Nanobody design against a bacterial DUF2780 domain-containing protein

The target, a DUF2780 domain-containing protein: MELIETLVSQLGVDNDQAKGGAGLLFKMVKDKLAGGEFSQIVDKVPEVEDMISAAPDVDGGDGGLMGSIGGLMGSLGGNAGALGTLASLAGGFDKLGLDKGMVSKFIPVVIQFVRDKGGDDLMALVQKVFSGDS

The starting nanobody, numbered sequentially along the chain: QVQLQESGGGLVQAGGSLRLSCAASGNIFLYPSTGWYRQAPGKEREFVAGITVGDITYYADSVKGRFTISRDNAKNTVYLQMNSLKPEDTAVYYCAVLPSFDFRRRSEDDYWGQGTQVTVSS

Predicted structure:
């Protein structure tokens, strides 16, 4: 799987960390995008669903936490939501044994992978999810 | 959007050194690679050096061993240390962020700085 190999080679993580971290990022993309938009990603990159399934189960609060943060982010106009989303991702990365600074390193690798598979249109969809996260 | 500002150019004698800086702001974490490119008068813009998000570095053969690219993540700044400068290194130097790990692939999604002049006198 090209994404996992790139994450391992560029960032020095192991296969489980790469798959889990990519899974967390795609899970956030799935949660943020409309269903039709996310389906476009799955059409070009069907292994995304497998990666999402490999994301660490951050307990019953993971889905609730992400959903709760997502709802609050919407209420606060998106910018506060980007900060909360970054904090949630950092927590998930920590459970994988990854430094929280790794989130910012995983994101561009994932975006490049999506561009390679789906071109500029798919890249733009994923970029808009993460561009509010800084 | 990403904004890039080069600095550190100038006039230097052959054999001398300069350090270029590329200060970045905005959503720079969306781009896996940062590169330095240069364009001499009447020539095409050419790759000089690049660094990936994983700190893997690449150099054009013409600068290998003389130039060193590095990054300071705390300052969102990429540096190009240029040693043993030659008159043929005279060019406008540009930094760019790239949406890929291929430093020779150009895209409309590349973001470029405005450039800084480096002049190496004999």
């Amino acid at each position: 799987m090209e994404l996992i190999e790139t994450l391992v080679s560029q960032l020095g993580v192991d296969n489980d960390q790469a798959k889990g971290g990519a899974g967390l990022l795609f899970k956030m993309v799935k949660d943020k995008l409309a269903g039709g938009e996310f389906s476009q990603i799955v059409d070009k990159v069907p292994e995304v669903e497998d990666m999402i399934s490999a994301a660490p189960d951050v307990d019953g609060g993971d889905g609730g936490l992400m959903g709760s943060i997502g709802g609050l982010m919407g209420s606060l106009g998106g910018n506060a939501g980007a900060l909360g989303t970054l904090a949630s991702l950092a927590g998930g990365f920590d459970k994988l044994g990854l430094d929280k600074g790794m989130v910012s390193k995983f994101i561009p690798v994932v975006i490049q992978f999506v561009r390679d598979k789906g071109g500029d249109d798919l890249m733009a969809l994923v970029q808009k999810v993460f561009s509010g996260d800084s | 959007q990403v904004q890039l500002q080069e600095s550190g150019g100038g006039l230097v004698q052959a054999g001398g050194s300069l350090r270029l800086s590329c200060a970045a702001s905005g959503n720079i974490f969306l781009y896996p690679s940062t590169g330095w490119y240069r364009q001499a008068p009447g020539k095409e813009r050419e790759f000089v050096a690049g660094i990936t998000v994983g700190d893997i570095t690449y150099y054009a053969d013409s600068v290998k061993g003389r130039f060193t690219i590095s990054r300071d993540n705390a300052k969102n700044t990429v540096y190009l240390q240029m040693n043993s400068l030659k008159p043929e290194d005279t060019a406008v130097y540009y930094c760019a962020v790239l949406p890929s790990f291929d430093f020779r692939r150009r895209s409309e999604d590349d973001y470029w700085g405005q450039g800084t002049q480096v002049t190496v006198s004999s």

Every structure and outcome here is a prediction model's view of the interface, and none is a laboratory measurement.

Q: The binder's L30, in CDR1, rests against the target's I111. Is L30S predicted to be deleterious to binding?

A: No, it looks advantageous, and this candidate becomes the parent sequence. Serine meets the target's Q127 instead. A small polar group may suit that neighbor, though the contacts hardly explain why giving up a hydrophobic pairing helps.

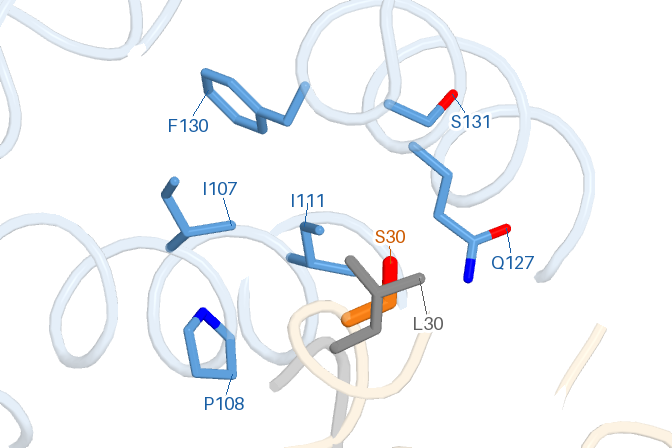
L30S near the target's I111 and Q127, with the old side chain gray, the new one orange and target residues blue. Throughout, dashed lines are the polar contacts of just the one model drawn; a bond that most other predictions lack is treated as absent in the text.

Q: The binder's S30 now lies against the target's Q127. Would S30E help or hurt the modelled interaction?

A: Hurt, badly, leaving no reliable placement for the binder. A charge may be costly so near the target's hydrophobic I111. The parent sequence keeps serine.

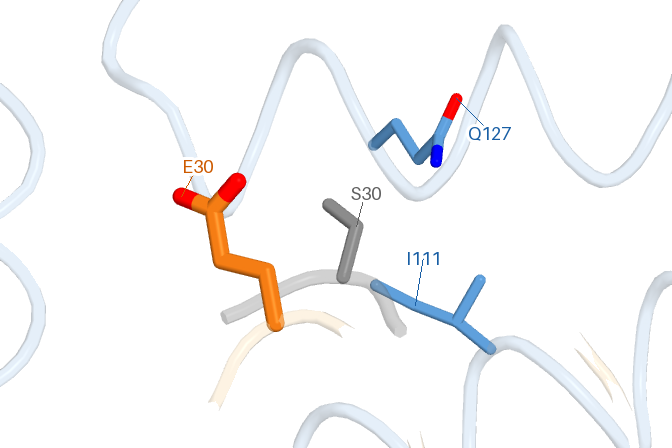
S30E beside the target's I111 and Q127.

Q: In CDR3, the binder's P99 contacts the target's R115 and M123, and its F101 covers T6, Q10, V109 and Q112. Its D109 forms a salt bridge with R115 but sits near the like-charged D120. What is the predicted consequence of P99W, F101D and D109W together?

A: Decline. It is steep, with no trustworthy complex, and the swaps are dropped. Two bulky rings may crowd the interface, or aspartate may sit poorly where phenylalanine was, but their effects cannot be separated.

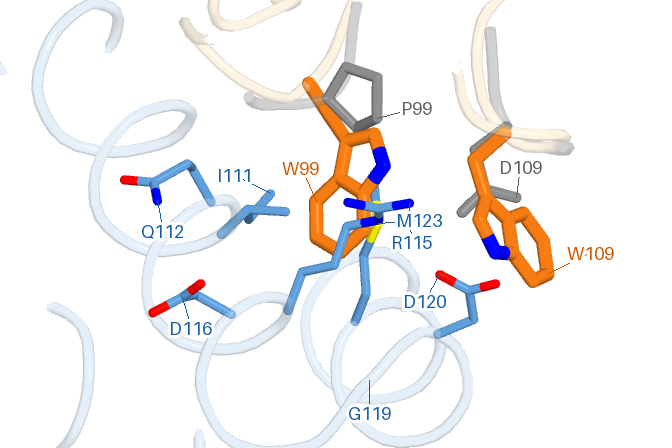
D109W and P99W, laid onto the earlier pose, near the target's R115, D120 and M123.

Q: The binder's N27 grazes the target's S131, its Y31 grazes P108, M123 and Q127, and its G54, in CDR2, grazes Q10 and L11. Do N27H, Y31L and G54A together make it stickier in the model?

A: No, far less sticky, with no dependable binding position, so the parent sequence stands. Lightly contacting residues may still shape the loops, though no single swap can be blamed.

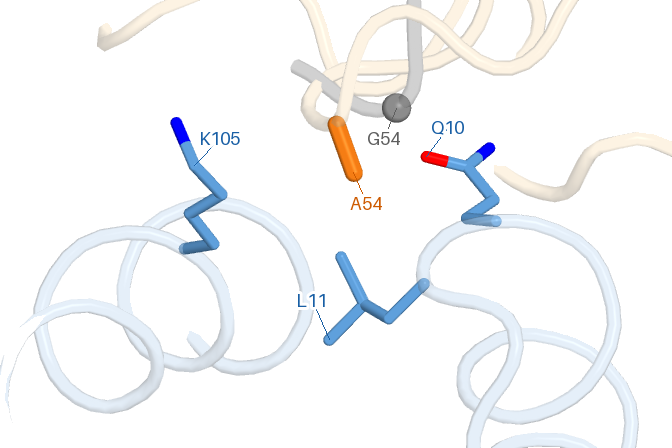
G54A near the target's Q10, L11 and K105.

Q: The binder's F101 spans the target's T6, Q10, V109 and Q112. Is predicted binding preserved with F101L alone?

A: No, it is greatly reduced, and the binder finds no convincing position. In this parent sequence, leucine may cover too little surface to replace the ring. Phenylalanine stays.

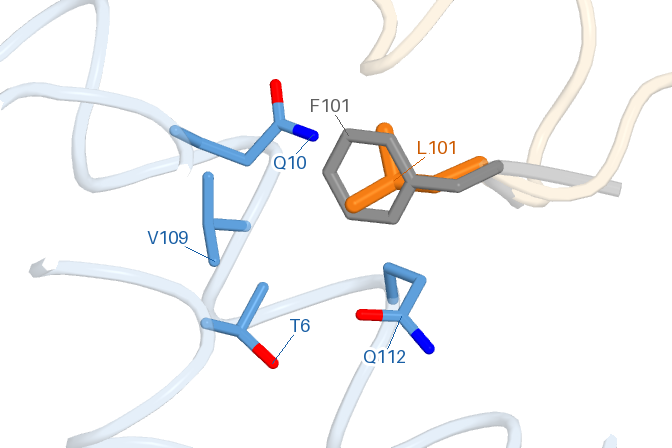
F101L, laid onto the earlier pose, among the target's T6, Q10, V109 and Q112.

Q: The binder's D109 is attracted to the target's R115 and repelled by its D120. Does D109S reduce the expected affinity?

A: No, it raises it, and the swap is kept. Serine gives up the salt bridge and hydrogen-bonds to D120. Turning repulsion into a favorable contact probably outweighs the lost charge pair.

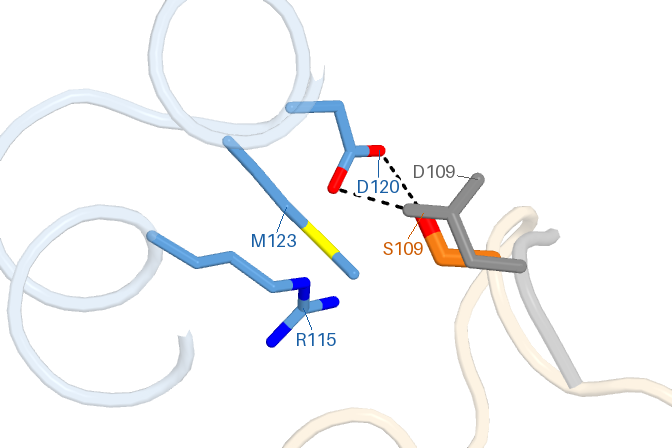
D109S near the target's R115, D120 and M123.

Q: The binder's I56, in CDR2, leans on the target's Q10. Is I56K deleterious to computed binding?

A: Yes, and it is set aside. Lysine still meets Q10, and an unfavorable approach of the binder's E108 to the target's D120 even disappears, so the contacts do not account for the decline.

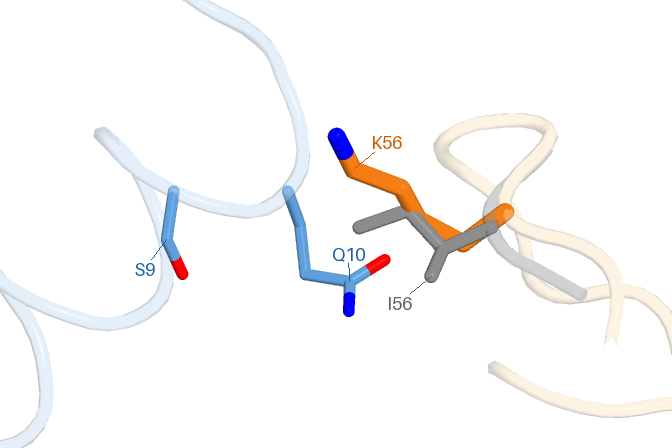
I56K beside the target's S9 and Q10.

Q: The binder's S30 contacts the target's Q127, its P99 contacts R115 and M123, and its F101 contacts T6, Q10, V109 and Q112. Would S30L, P99A and F101L together help or hurt predicted binding?

A: Help, and all three enter the parent sequence. L30 reaches the target's I111, Q127 and F130, A99 keeps proline's partners, and L101 retains Q10 and Q112. The binder's R105 gains a salt bridge to the target's D116, though it also nears the like-charged R115, and the binder's S109 settles against M123.

None of the three earns the credit alone. Leucine previously lost to serine at 30 and to phenylalanine at 101, so its value seems to depend on the surrounding sequence, perhaps through how CDR3 sits.

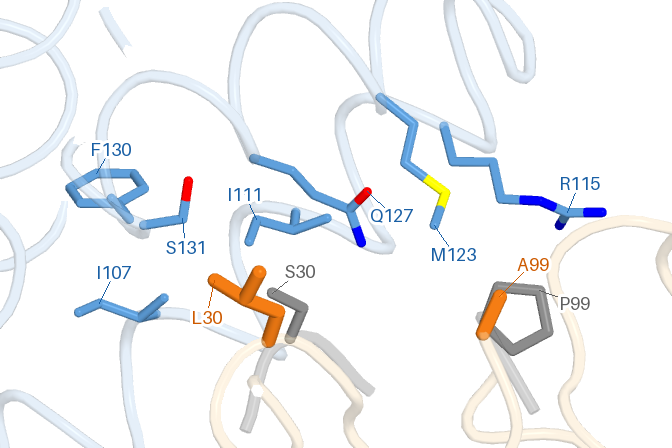
S30L and P99A near the target's I111, R115, M123, Q127 and F130.

Q: The binder's L30 lies on the target's I111, Q127 and F130, its S100 brushes Q112, and its S107 hydrogen-bonds to R115. What verdict describes the computed effect of L30M, S100T and S107R?

A: Decline. It is a large one, and the candidate is discarded. M30 adds the target's S131 and T100 still brushes Q112, but R107 presses a positive charge against R115, while the binder's S109 loses D120 and M123. Repulsion is a plausible cause, although no candidate isolates it.

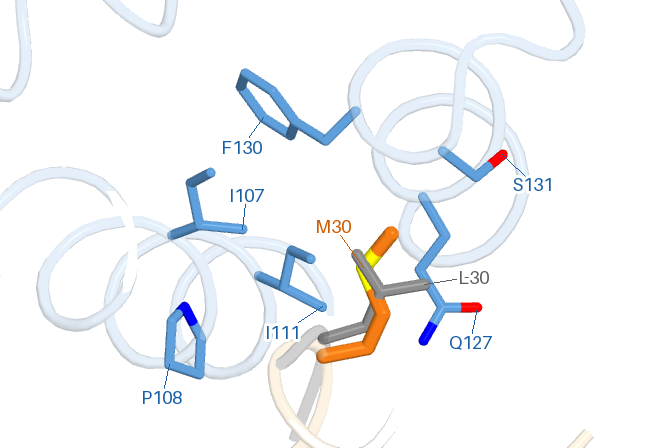
L30M near the target's I111, Q127, F130 and S131.

Q: The binder's I56 still leans on the target's Q10. Does I56K make the current parent sequence stickier in the model?

A: No, about equally sticky, and isoleucine stays. Lysine again meets Q10, perhaps through its hydrocarbon stem. Its charge brings no evident benefit in either background.

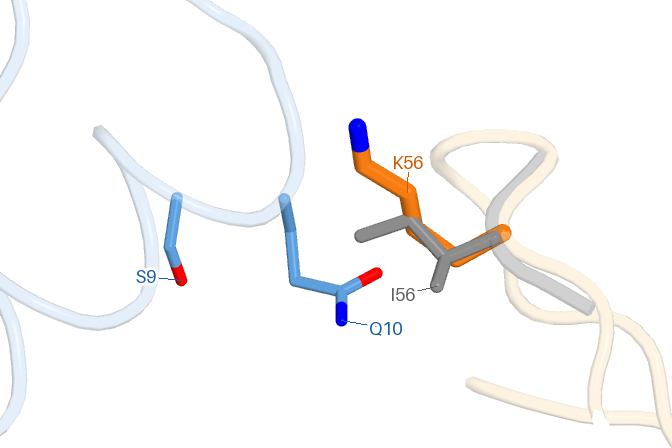
I56K next to the target's S9 and Q10.

Q: The binder's Y31 now rests on the target's M123 and hydrogen-bonds to Q127. Is predicted binding preserved with Y31R?

A: No, it is reduced, so tyrosine remains. Arginine only skims the target's P108 and Q127. The binder's F29 also loses I107, its L30 loses F130, and its S109 loses the bond to D120. The ring probably helps seat its neighbors.

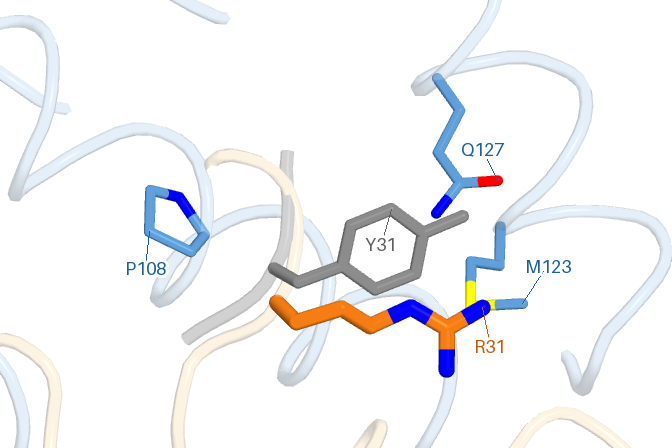
Y31R near the target's P108, M123 and Q127.

Q: The binder's G54 makes slight contact with the target's Q10 and L11. Does G54Y reduce the expected affinity?

A: Yes, sharply. No credible complex emerges, and glycine stays. There may be no room for a ring, or the loop may need glycine's backbone freedom.

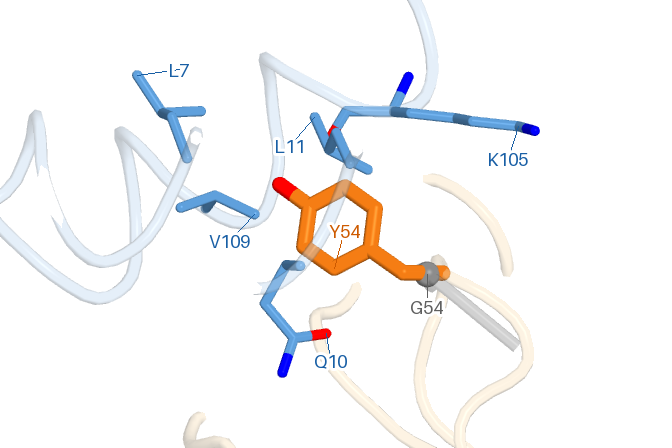
G54Y, laid onto the earlier pose, near the target's Q10, L11 and K105.

Q: The binder's N27, in CDR1, just reaches the target's S131. Is N27L predicted to be deleterious?

A: No, it appears advantageous and joins the parent sequence. Leucine lightly meets the target's N79, A82 and S131. It may add a little nonpolar cover at the edge, but such faint contacts explain the gain only weakly.

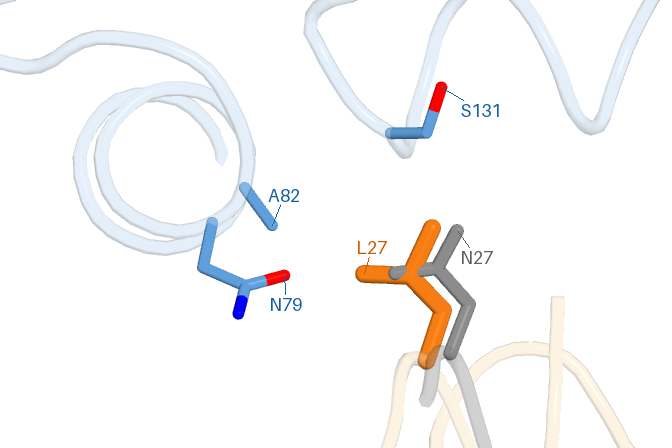
N27L near the target's N79, A82 and S131.

Q: The binder's G54 still grazes the target's Q10 and L11. Would G54A alone help or hurt modelled binding?

A: Hurt, though less than tyrosine, and it is not kept. Alanine grazes the same residues, but the binder's T52 stops nestling against Q10. Even a methyl group may shift this loop.

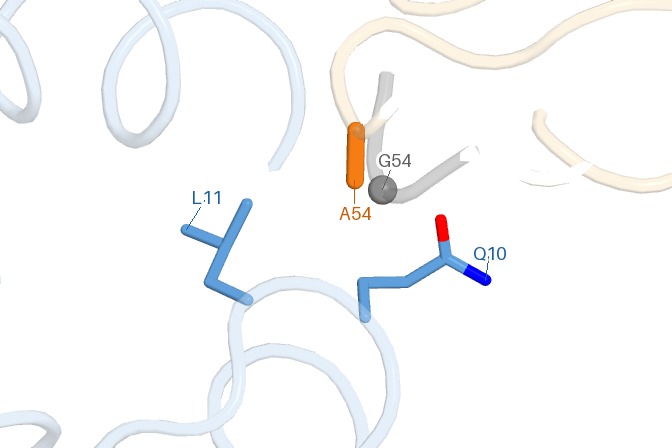
G54A beside the target's Q10 and L11.

Q: The binder's F29, in CDR1, sits against the target's A82, L86 and I107. What does the model predict for F29S?

A: Decline. Serine only skims the target's S75, L76, S104 and P108, probably leaving the hydrophobic patch uncovered. Phenylalanine stays.

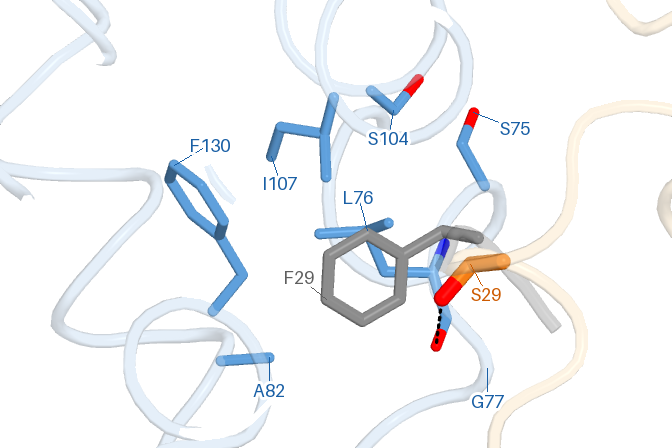
F29S near the target's S75, L76, A82, S104 and I107.

The best design overall carries N27L, P99A, F101L and D109S, with position 30 back at leucine. It is predicted to bind far better than the start, with a confidently modelled interface.

Its sequence: QVQLQESGGGLVQAGGSLRLSCAASGLIFLYPSTGWYRQAPGKEREFVAGITVGDITYYADSVKGRFTISRDNAKNTVYLQMNSLKPEDTAVYYCAVLASLDFRRRSESDYWGQGTQVTVSS

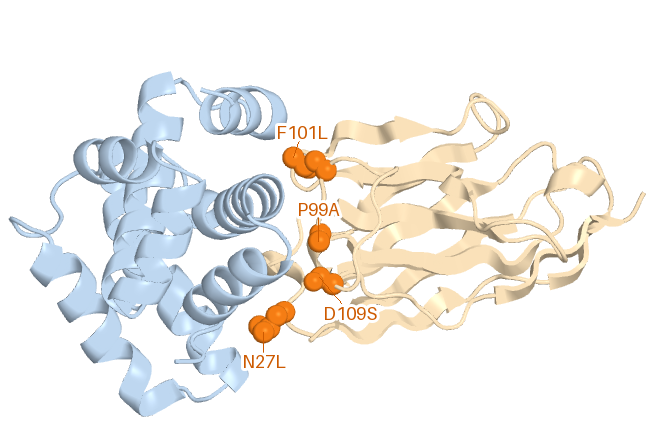
The final complex, with the target pale blue, the binder pale orange and side chains that differ from the start as orange spheres.

So what does this helical surface want? In the binder's CDR1, the predictions favor aromatic F29 over the target's A82, L86 and I107, Y31 hydrogen-bonding to Q127, and leucine at 27. Position 30 suits an uncharged residue, here leucine against I111 and F130. In CDR2 they favor glycine at 54, with T52 and I56 meeting the target's Q10. The binder's P32 and V53 contact the target's P108 but were never varied.

In CDR3, the predictions favor compact A99 against the target's M123, a hydrophobic residue at 101 against Q10 and Q112, and neutral serine at 109. The binder's S107 ends up hydrogen-bonded to the target's D120, and its R105 pairs with D116. The predictions disfavor acid at binder positions 30 and 109, added bulk at 54 and, less certainly, arginine at 107 facing the target's R115. Leucine at 30 and 101 is favored only in combination, so each swap needs judging in the sequence that will carry it.